A tyrosine on a helix of archaemetzincin from Desulfurococcaceae was the landmark of this binding site, touched by both CDR1 and CDR2 of the starting nanobody. Beside it lay a phenylalanine, and nearby loops offered charged side chains and exposed backbone. All structures and binding outcomes here were computed, and none came from an assay.

Target sequence: MTRIILVPLTSYGVLEYLDALSEAIREAFEKSGVRVELTTWSEVVKPPIKCFSWERRQYLANCVADYLHSTIRLAGVDDDTVILGIGYLDGFEEDFNFIFGLALKNTRTAVVFTKRLKPEFYGQPPDFNLYFERLVKECVHELGHLAGLDHCITPGCVMNYSNDILGVDSKSRFFCEKCSLAIKHYMSSTK

Starting nanobody: QVQLVETGGGLVQPGGSLRLSCTASGFPLRYSYMNWVRQAPGKGLEWLSGIDGPSGITYYADSVKGRFTISRDNAKNTLYLQMNSLQPDDTAVYFCAKNQGNREAPENVDGLDIWGQGTQVTVSS

Computed backbone of the complex, before any changes:
């Protein structure tokens, strides 16, 4: 059974939803026939200032993910446990003006940046259901990458590449049939 | 129907100013990273400026920094380029363009997927 630790990267905008988010993630994997064990880290792991671009007002995603990985592993979490960081931050990466998340397969670590998932970021009224749906989609997407999936072109699959918020809103939180079979294969491999 | 239409080009004297407009149809500018690009006679495309739609943060090429200002009006769905201290080598066709999703375009115009038809700016004494 794959173990996943959810780690808050900020106090704001994350802590009150972690339990509901954990359940929604578990349900998305269970619909694909895969059971995952989710727990939450007890402390906020704040990204270091060196990851912040003052010009962009954004965090460099690989810097945040590397720091998260190092911090959690040094605290005694084994290498088989998947790490998912979630924070009210705006992220970018080389060649991208922004990203919603990043998965580093070699370290079993992913991060989700939630600032651009909020309707308010786009000048829209607050909408908890829309924000939460977006959170679940991005978390499941990054965890799908850590499970071995690439981007998928099947309409509505959570593994569709979404390069803006409209793309996120046009897909579901669930893996398509092909991706579901692939995850079952990858995560049920004998050692 | 997705479309970008530039207006406001024309003839201006050296040292003068001009404001270009780019009206977007079929998508809201607030969701998009938008850019100004120019092509001088006999030259390639030169990226000038960009604005991150949601955050409002602006970026400039060194060649225009301090002279040009990108801005927008989300209610009118219109992008602007205020150009000051114009010189003859600013003579070009000016295009507005939209990034393909979140792909970066400041140094590489290949990340731009929707373009306007362009508007001519001529700086001549």
């Amino acid at each position: 059974m794959t173990r996943i630790i959810l780690v808050p990267l900020t106090s704001y905008g994350v802590l009150e939803y972690l339990d509901a988010l954990s359940e929604a993630i578990r349900e998305a994997f269970e619909k694909s026939g895969v059971r995952v064990e989710l727990t939450t880290w007890s402390e906020v792991v704040k990204p270091p200032i060196k990851c912040f671009s003052w010009e962009r007002r954004q965090y460099l995603a690989n810097c945040v993910a590397d720091y998260l990985h190092s911090t959690i592993r040094l605290a005694g979490v084994d290498d088989d446990t998947v790490i998912l960081g979630i924070g009210y931050l705006d992220g970018f990466e080389e060649d991208f003006n922004f990203i919603f998340g990043l998965a580093l397969k070699n370290t079993r670590t992913a991060v989700v940046f939630t600032k651009r998932l909020k309707p308010e970021f786009y000048g829209q009224p607050p909408d908890f259901n829309l924000y939460f749906e977006r959170l679940v989609k991005e978390c499941v997407h990054e965890l799908g990458h850590l499970a071995g999936l690439d981007h998928c072109i099947t309409p509505g699959c959570v593994m569709n590449y979404s390069n803006d918020i409209l793309g996120v809103d046009s897909k579901s939180r669930f893996f398509c049939e092909k991706c579901s079979l692939a995850i079952k294969h990858y995560m049920s491999s004998t050692k | 129907q997705v479309q970008l239409v530039e207006t406001g080009g024309g003839l201006v004297q050296p040292g003068g100013s001009l404001r270009l407009s780019c009206t977007a149809s079929g998508f809201p500018l607030r969701y998009s990273y938008m850019n100004w690009v120019r092509q001088a006679p006999g030259k390639g495309l030169e990226w000038l400026s960009g604005i991150d739609g949601p955050s409002g943060i602006t970026y400039y090429a060194d060649s225009v920094k301090g002279r040009f200002t990108i801005s927008r009006d989300n209610a009118k769905n219109t992008l602007y380029l205020q150009m000051n201290s114009l010189q003859p080598d600013d003579t070009a066709v000016y295009f507005c363009a939209k990034n393909q999703g979140n792909r970066e375009a400041p140094e590489n115009v290949d990340g731009l997927d929707i373009w306007g038809q362009g508007t001519q700016v001529t700086v001549s004494s």

Numbering runs sequentially along each chain and follows no antibody scheme. The landmark was target Y122, contacted by binder R30, Y31 and P54. Binder D52 formed a salt bridge with target R116, while binder Y33 and I57 rested on target N97 and R57, respectively. From CDR3, N102 and E104 hydrogen-bonded to the backbone of the target's D95–F98 loop. Each variant was made from the incumbent, the best design up to that point.

## Variant 1: D52A/N102L

D52A/N102L left the nanobody a weaker predicted binder, with no reliable pose. Alanine could not keep the salt bridge to target R116, and leucine lacked the amide through which binder N102 had bonded to target Y161 and the F98 backbone. Either loss could have been responsible.

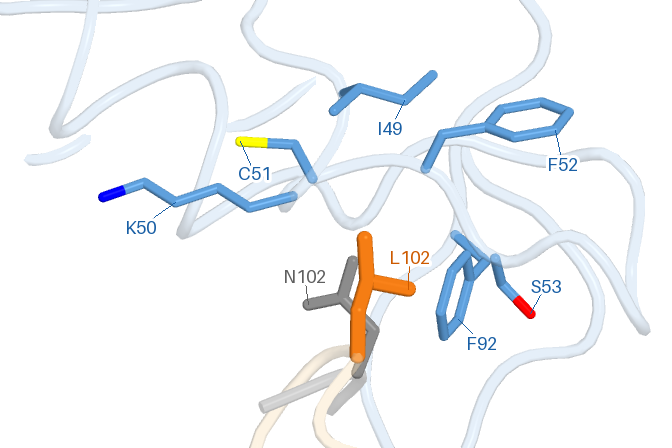
N102L, with the old binder laid onto the new pose near target I49, F52 and F92, shows the old side chain in gray, the new in orange and target residues in blue. Each close-up shows one of several predicted models, with close polar atoms joined by dashes; the text goes by what most predictions agree on, which may be fewer bonds.

## Variant 2: R30K

With R30K, the nanobody was predicted to bind less strongly. Arginine had lain against target Y122 and hydrogen-bonded to its backbone, whereas the lysine variant could not be placed with confidence. Since both residues are positive, charge alone apparently did not account for arginine's contribution.

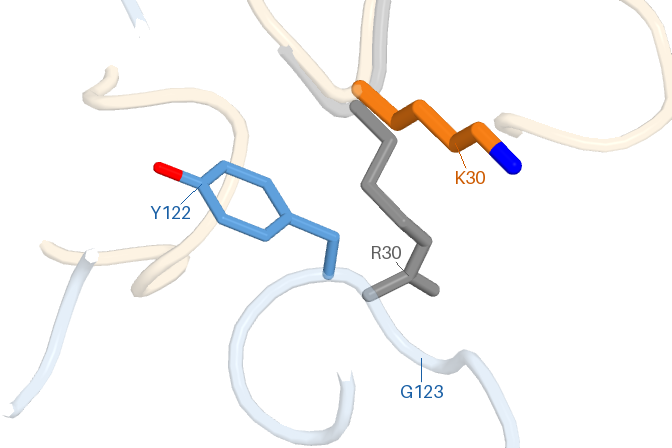
R30K is shown beside target Y122 and G123.

## Variant 3: P54A

Once P54A was made, the modelled interaction was strengthened, and this variant became the incumbent. Alanine kept proline's contacts with target F121 and Y122, while binder Y33 gained packing against target F98 and a hydrogen bond to R116. Removing the rigid ring may have let CDR2 and its neighbours settle more comfortably.

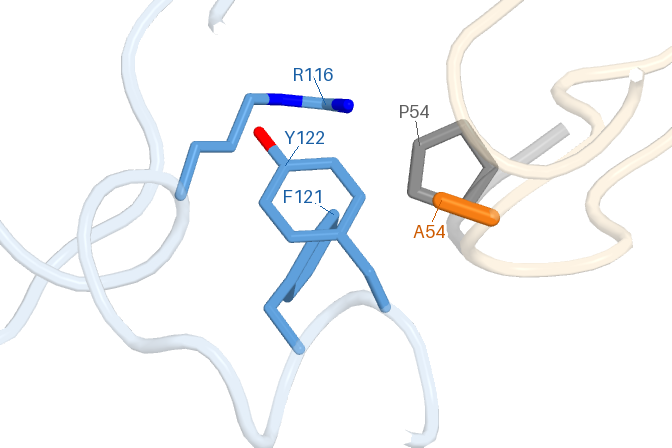
P54A is shown with target R116, F121 and Y122.

## Variant 4: P106R

As a result of P106R, predicted affinity increased, and the mutation was kept. This CDR3 proline had made no steady contact, but arginine reached target E55 to form a salt bridge. That pairing presumably outweighed the nearby positive charge of target R56. Binder R103 also gained a backbone hydrogen bond to target N97.

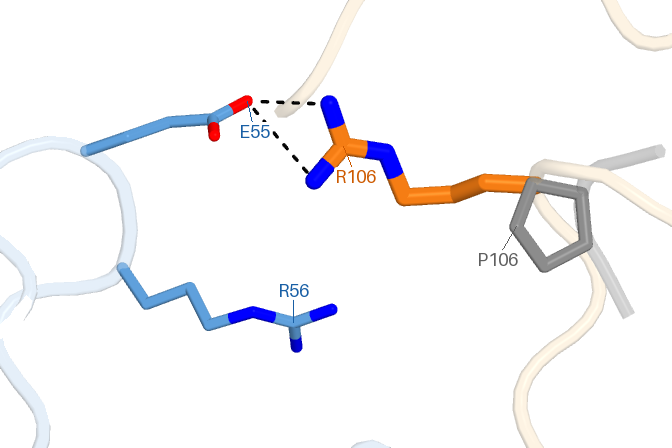
P106R is shown with target E55 and R56.

## Variant 5: V109L

V109L made the nanobody a stronger predicted binder and was carried forward. Neither side chain at this CDR3 position touched the target consistently, and binder E104 lost its salt bridge to target R56. The contacts did not explain the gain.

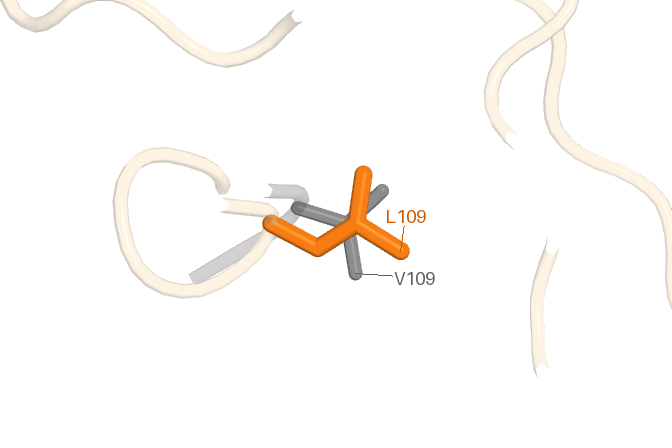
V109L is shown with no target residue close enough to draw.

## Variant 6: Y33I

Carrying Y33I, the nanobody was expected to bind less strongly. Isoleucine still lay against target N97 and F98 but had no hydroxyl to bond with R116, which probably explained the decline. The salt bridge from binder E104 to target R56 returned without making up for it.

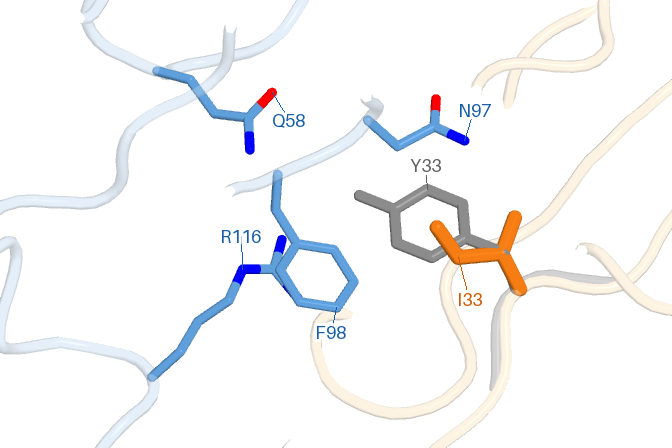
Y33I is shown among target Q58, N97, F98 and R116.

## Variant 7: N102Y

Once N102Y was made, the predicted interaction was severely undermined, and no dependable pose emerged. Asparagine had nestled among target F96, F98 and N163, pairing its backbone with those of N97 and N163. An aromatic ring was probably too bulky for that arrangement.

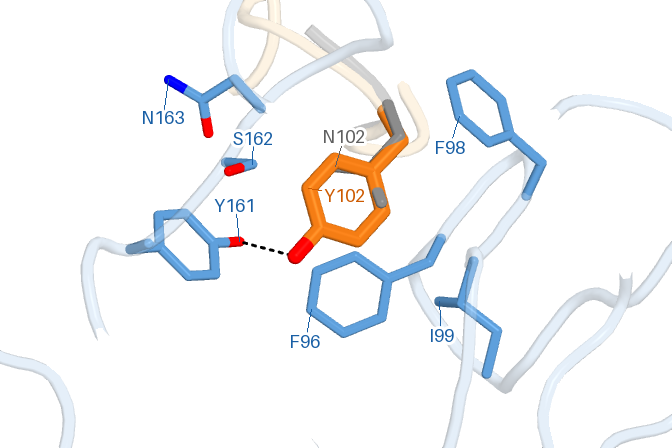
N102Y is shown with target F96, F98, Y161 and N163.

## Variant 8: Y33R

As a result of Y33R, computed affinity fell sharply. Arginine retained contact with target N97 but lost tyrosine's packing on F98 and its hydrogen bond to R116. It also brought a positive charge close to target R56, so repulsion may explain why it fared worse than isoleucine.

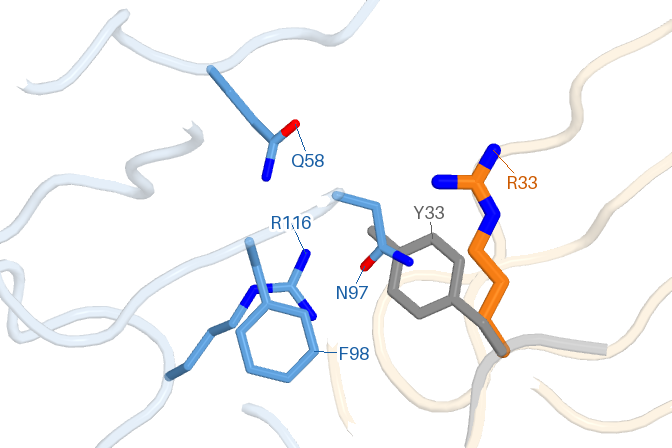
Y33R is shown beside target Q58, N97, F98 and R116.

## Variant 9: R30V/D110G

R30V/D110G left the nanobody a stronger predicted binder, and both mutations joined the incumbent. By this stage binder R30 only grazed target Y122 and Q124, whereas the compact, nonpolar valine sat against Y122. Position 110 in CDR3 made no steady contact before or after. Better packing was a plausible cause, but neither mutation was tested alone.

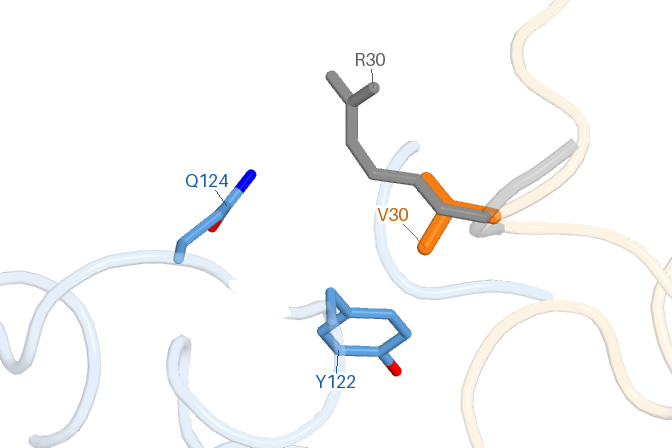
R30V is shown with target Y122 and Q124.

## Variant 10: S55L

With S55L, the nanobody was predicted to bind far less strongly. Serine and leucine both touched target F121, but binder Y59 lost its contacts with target E55 and R56. Although leucine generally suits an aromatic neighbour, its bulk here may have displaced the rest of CDR2.

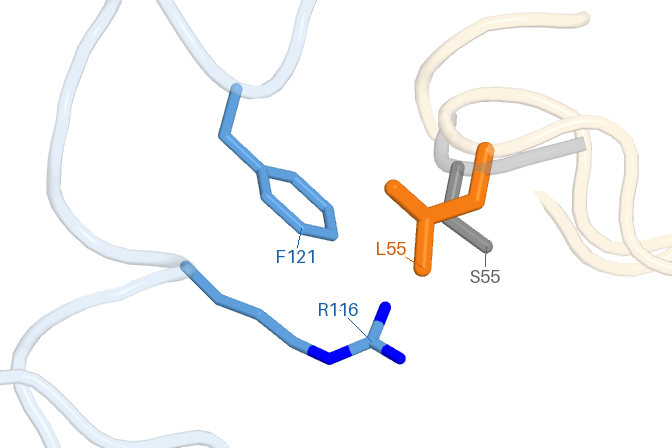
S55L is shown near target R116 and F121.

## Variant 11: Y33I

When Y33I was made in the newer incumbent, the modelled interaction was again undermined. Packing on target N97 and F98 survived and the hydrogen bond to R116 disappeared. Binder E104 regained its salt bridge, while binder Y59 left target E55 and R56. The repeat supported a role for tyrosine's hydroxyl.

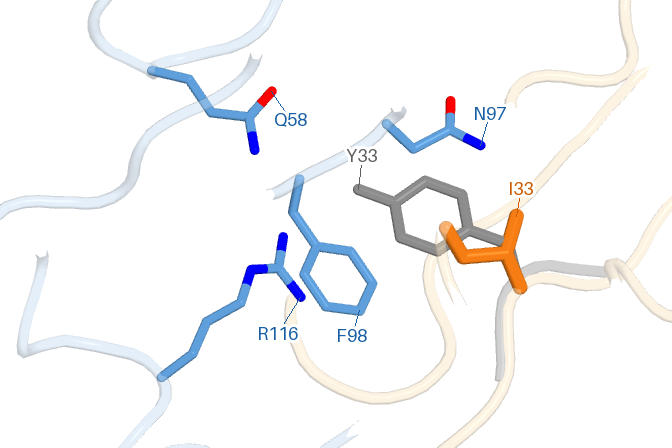
Y33I is shown with target Q58, N97, F98 and R116.

## Variant 12: N102W

As a result of N102W, predicted affinity dropped steeply. Tryptophan added packing against target I99 and Y161 but gave up the hydrogen bonds to F98, Y161 and N163. Elsewhere, binder Y33 lost its bond to target R116, and binder S55 left target F121. Extra nonpolar contact seemed a poor exchange for a precise polar fit.

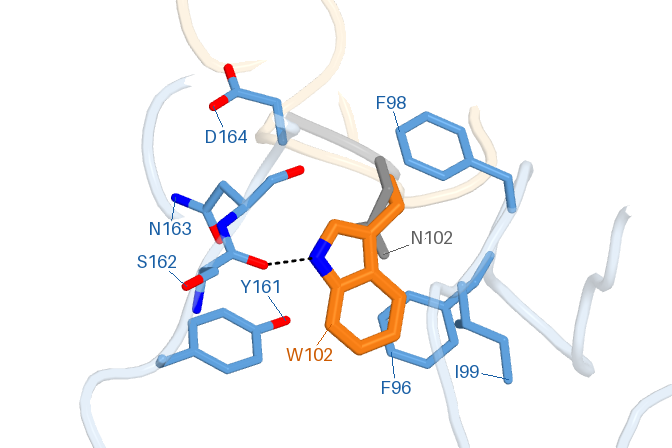
N102W is shown among target F96, F98, I99, Y161 and N163.

## Variant 13: Y31K/Y33A

Y31K/Y33A left a far weaker predicted binder whose placement was uncertain. Binder Y31 had covered target Y122, I165 and L166 and bonded to Q124, while binder Y33 had engaged target N97, F98 and R116. Both CDR1 rings vanished together, so their shares of the loss could not be separated.

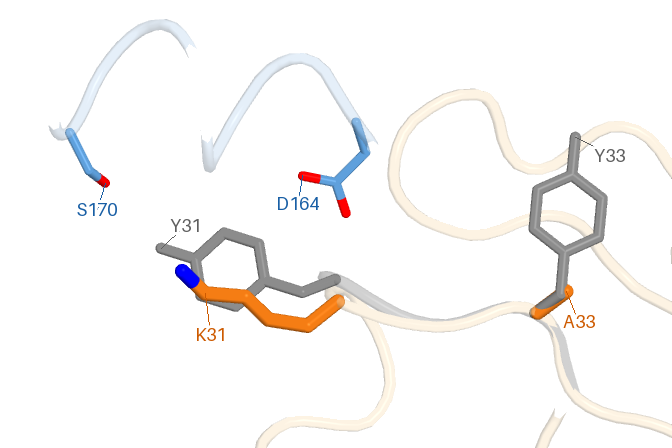
Y31K/Y33A is shown near target D164 and S170, with the old binder laid onto the new pose.

## Variant 14: V30W/N102Y

Given V30W/N102Y, the nanobody was expected to bind much less strongly, and it had no convincing pose. Large rings replaced both the valine against target Y122 and the hydrogen-bonded asparagine. N102Y had been very damaging alone, so this variant said little about tryptophan at position 30.

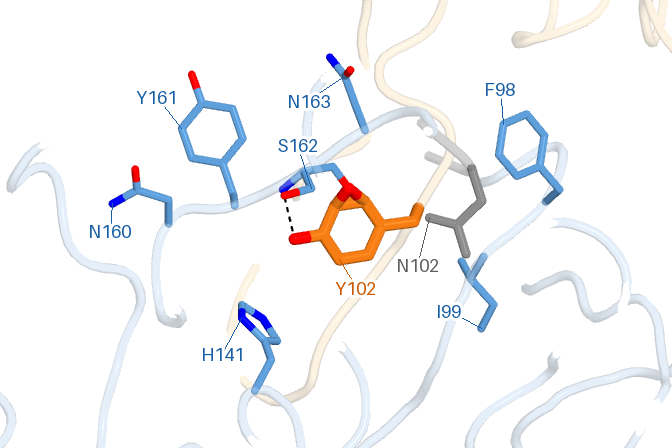
N102Y is shown near target F98, I99, Y161 and N163, with the old binder laid onto the new pose.

## Variant 15: V30M

Once V30M was made, the computed interaction was weakened. Methionine touched target Y122 just as valine had, so the contacts offered no clear reason. A longer, more flexible side chain may have cost more to hold in place.

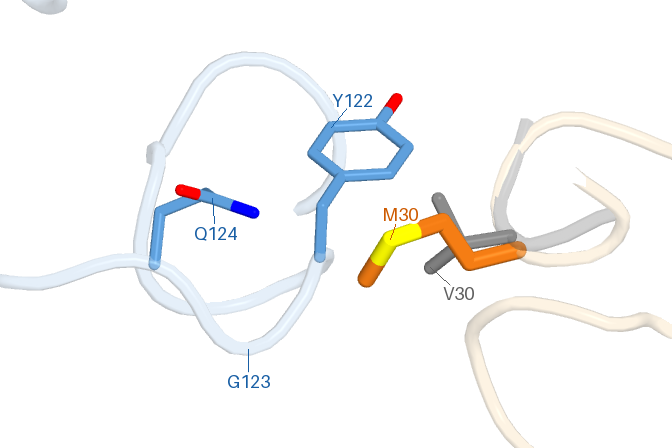
V30M is shown beside target Y122, G123 and Q124.

## Variant 16: Y31I

After Y31I, predicted affinity roughly held, and the incumbent kept its tyrosine. Isoleucine lost the hydrogen bond to target Q124 but still covered Y122, I165 and L166, and also touched D164. Nonpolar coverage of this patch appeared to matter more than the hydroxyl.

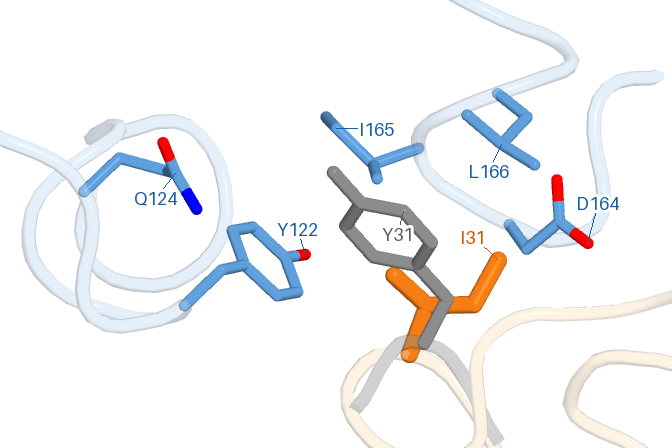
Y31I is shown with target Y122, Q124, D164, I165 and L166.

## Variant 17: A54T

A54T left the nanobody a much weaker predicted binder. Threonine kept the contacts with target F121 and Y122, but neighbouring binder S55 lost its contact with F121. Together with alanine's advantage over proline, this suggested a tight space that suited a small, nonpolar side chain.

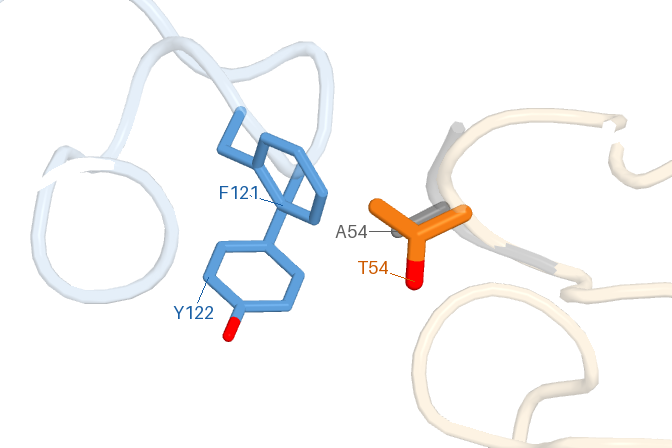
A54T is shown against target F121 and Y122.

## Variant 18: Y31G

With Y31G, the nanobody was predicted to bind far less strongly. Glycine only brushed target Y122 and gave up the contacts with Q124, I165 and L166. Set beside the tolerated isoleucine, this implied that position 31 needed hydrophobic bulk, though not necessarily a ring.

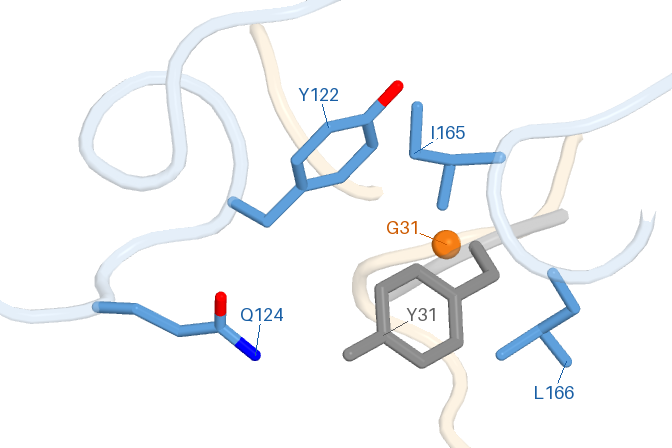
Y31G is shown with target Y122, Q124, I165 and L166.

## The resulting design

The best design overall carried R30V/P54A/P106R/V109L/D110G. It was predicted to bind far better than the starting nanobody, and its interface was modelled with confidence.

Final sequence: QVQLVETGGGLVQPGGSLRLSCTASGFPLVYSYMNWVRQAPGKGLEWLSGIDGASGITYYADSVKGRFTISRDNAKNTLYLQMNSLQPDDTAVYFCAKNQGNREARENLGGLDIWGQGTQVTVSS

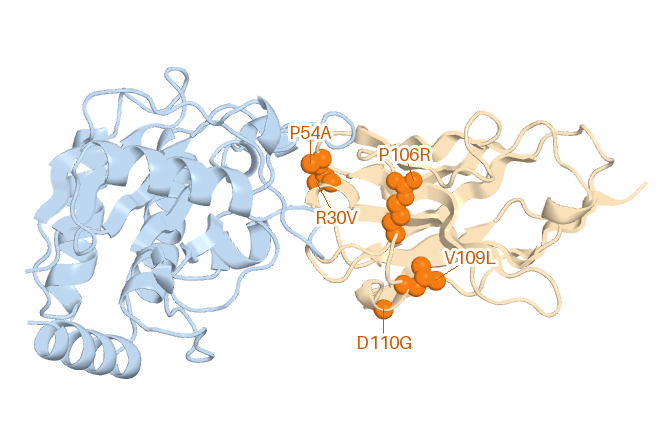
The whole final complex is shown with the target in pale blue, the binder in pale orange and the side chains that differ from the start as orange spheres.

## What the target wants from a binder

The predictions favored a polar core flanked by closely fitted nonpolar contacts. In that core, binder position 102 did best as asparagine, hydrogen-bonded to target N97, F98, Y161 and N163, and position 33 as tyrosine, reaching target R116. Binder D52 also paired with R116, although its contribution was never isolated. Arginine was favored over proline at binder position 106, opposite target E55.

Around target F121 and Y122, the predictions favored a substantial hydrophobic side chain at binder position 31, either tyrosine or isoleucine, and small residues at 54 and 55, namely alanine and serine. Valine was preferred to methionine at 30. Binder L109 helped for reasons the contacts did not reveal, and G110 was assessed only alongside V30.

The changes to avoid were aromatic bulk at binder position 102, larger side chains at 54 or 55, positive charge or loss of the tyrosine at 33, and removal of the side chain at 31. Extra contact was no guarantee of better predicted binding, particularly when it came at the expense of the core's hydrogen bonds.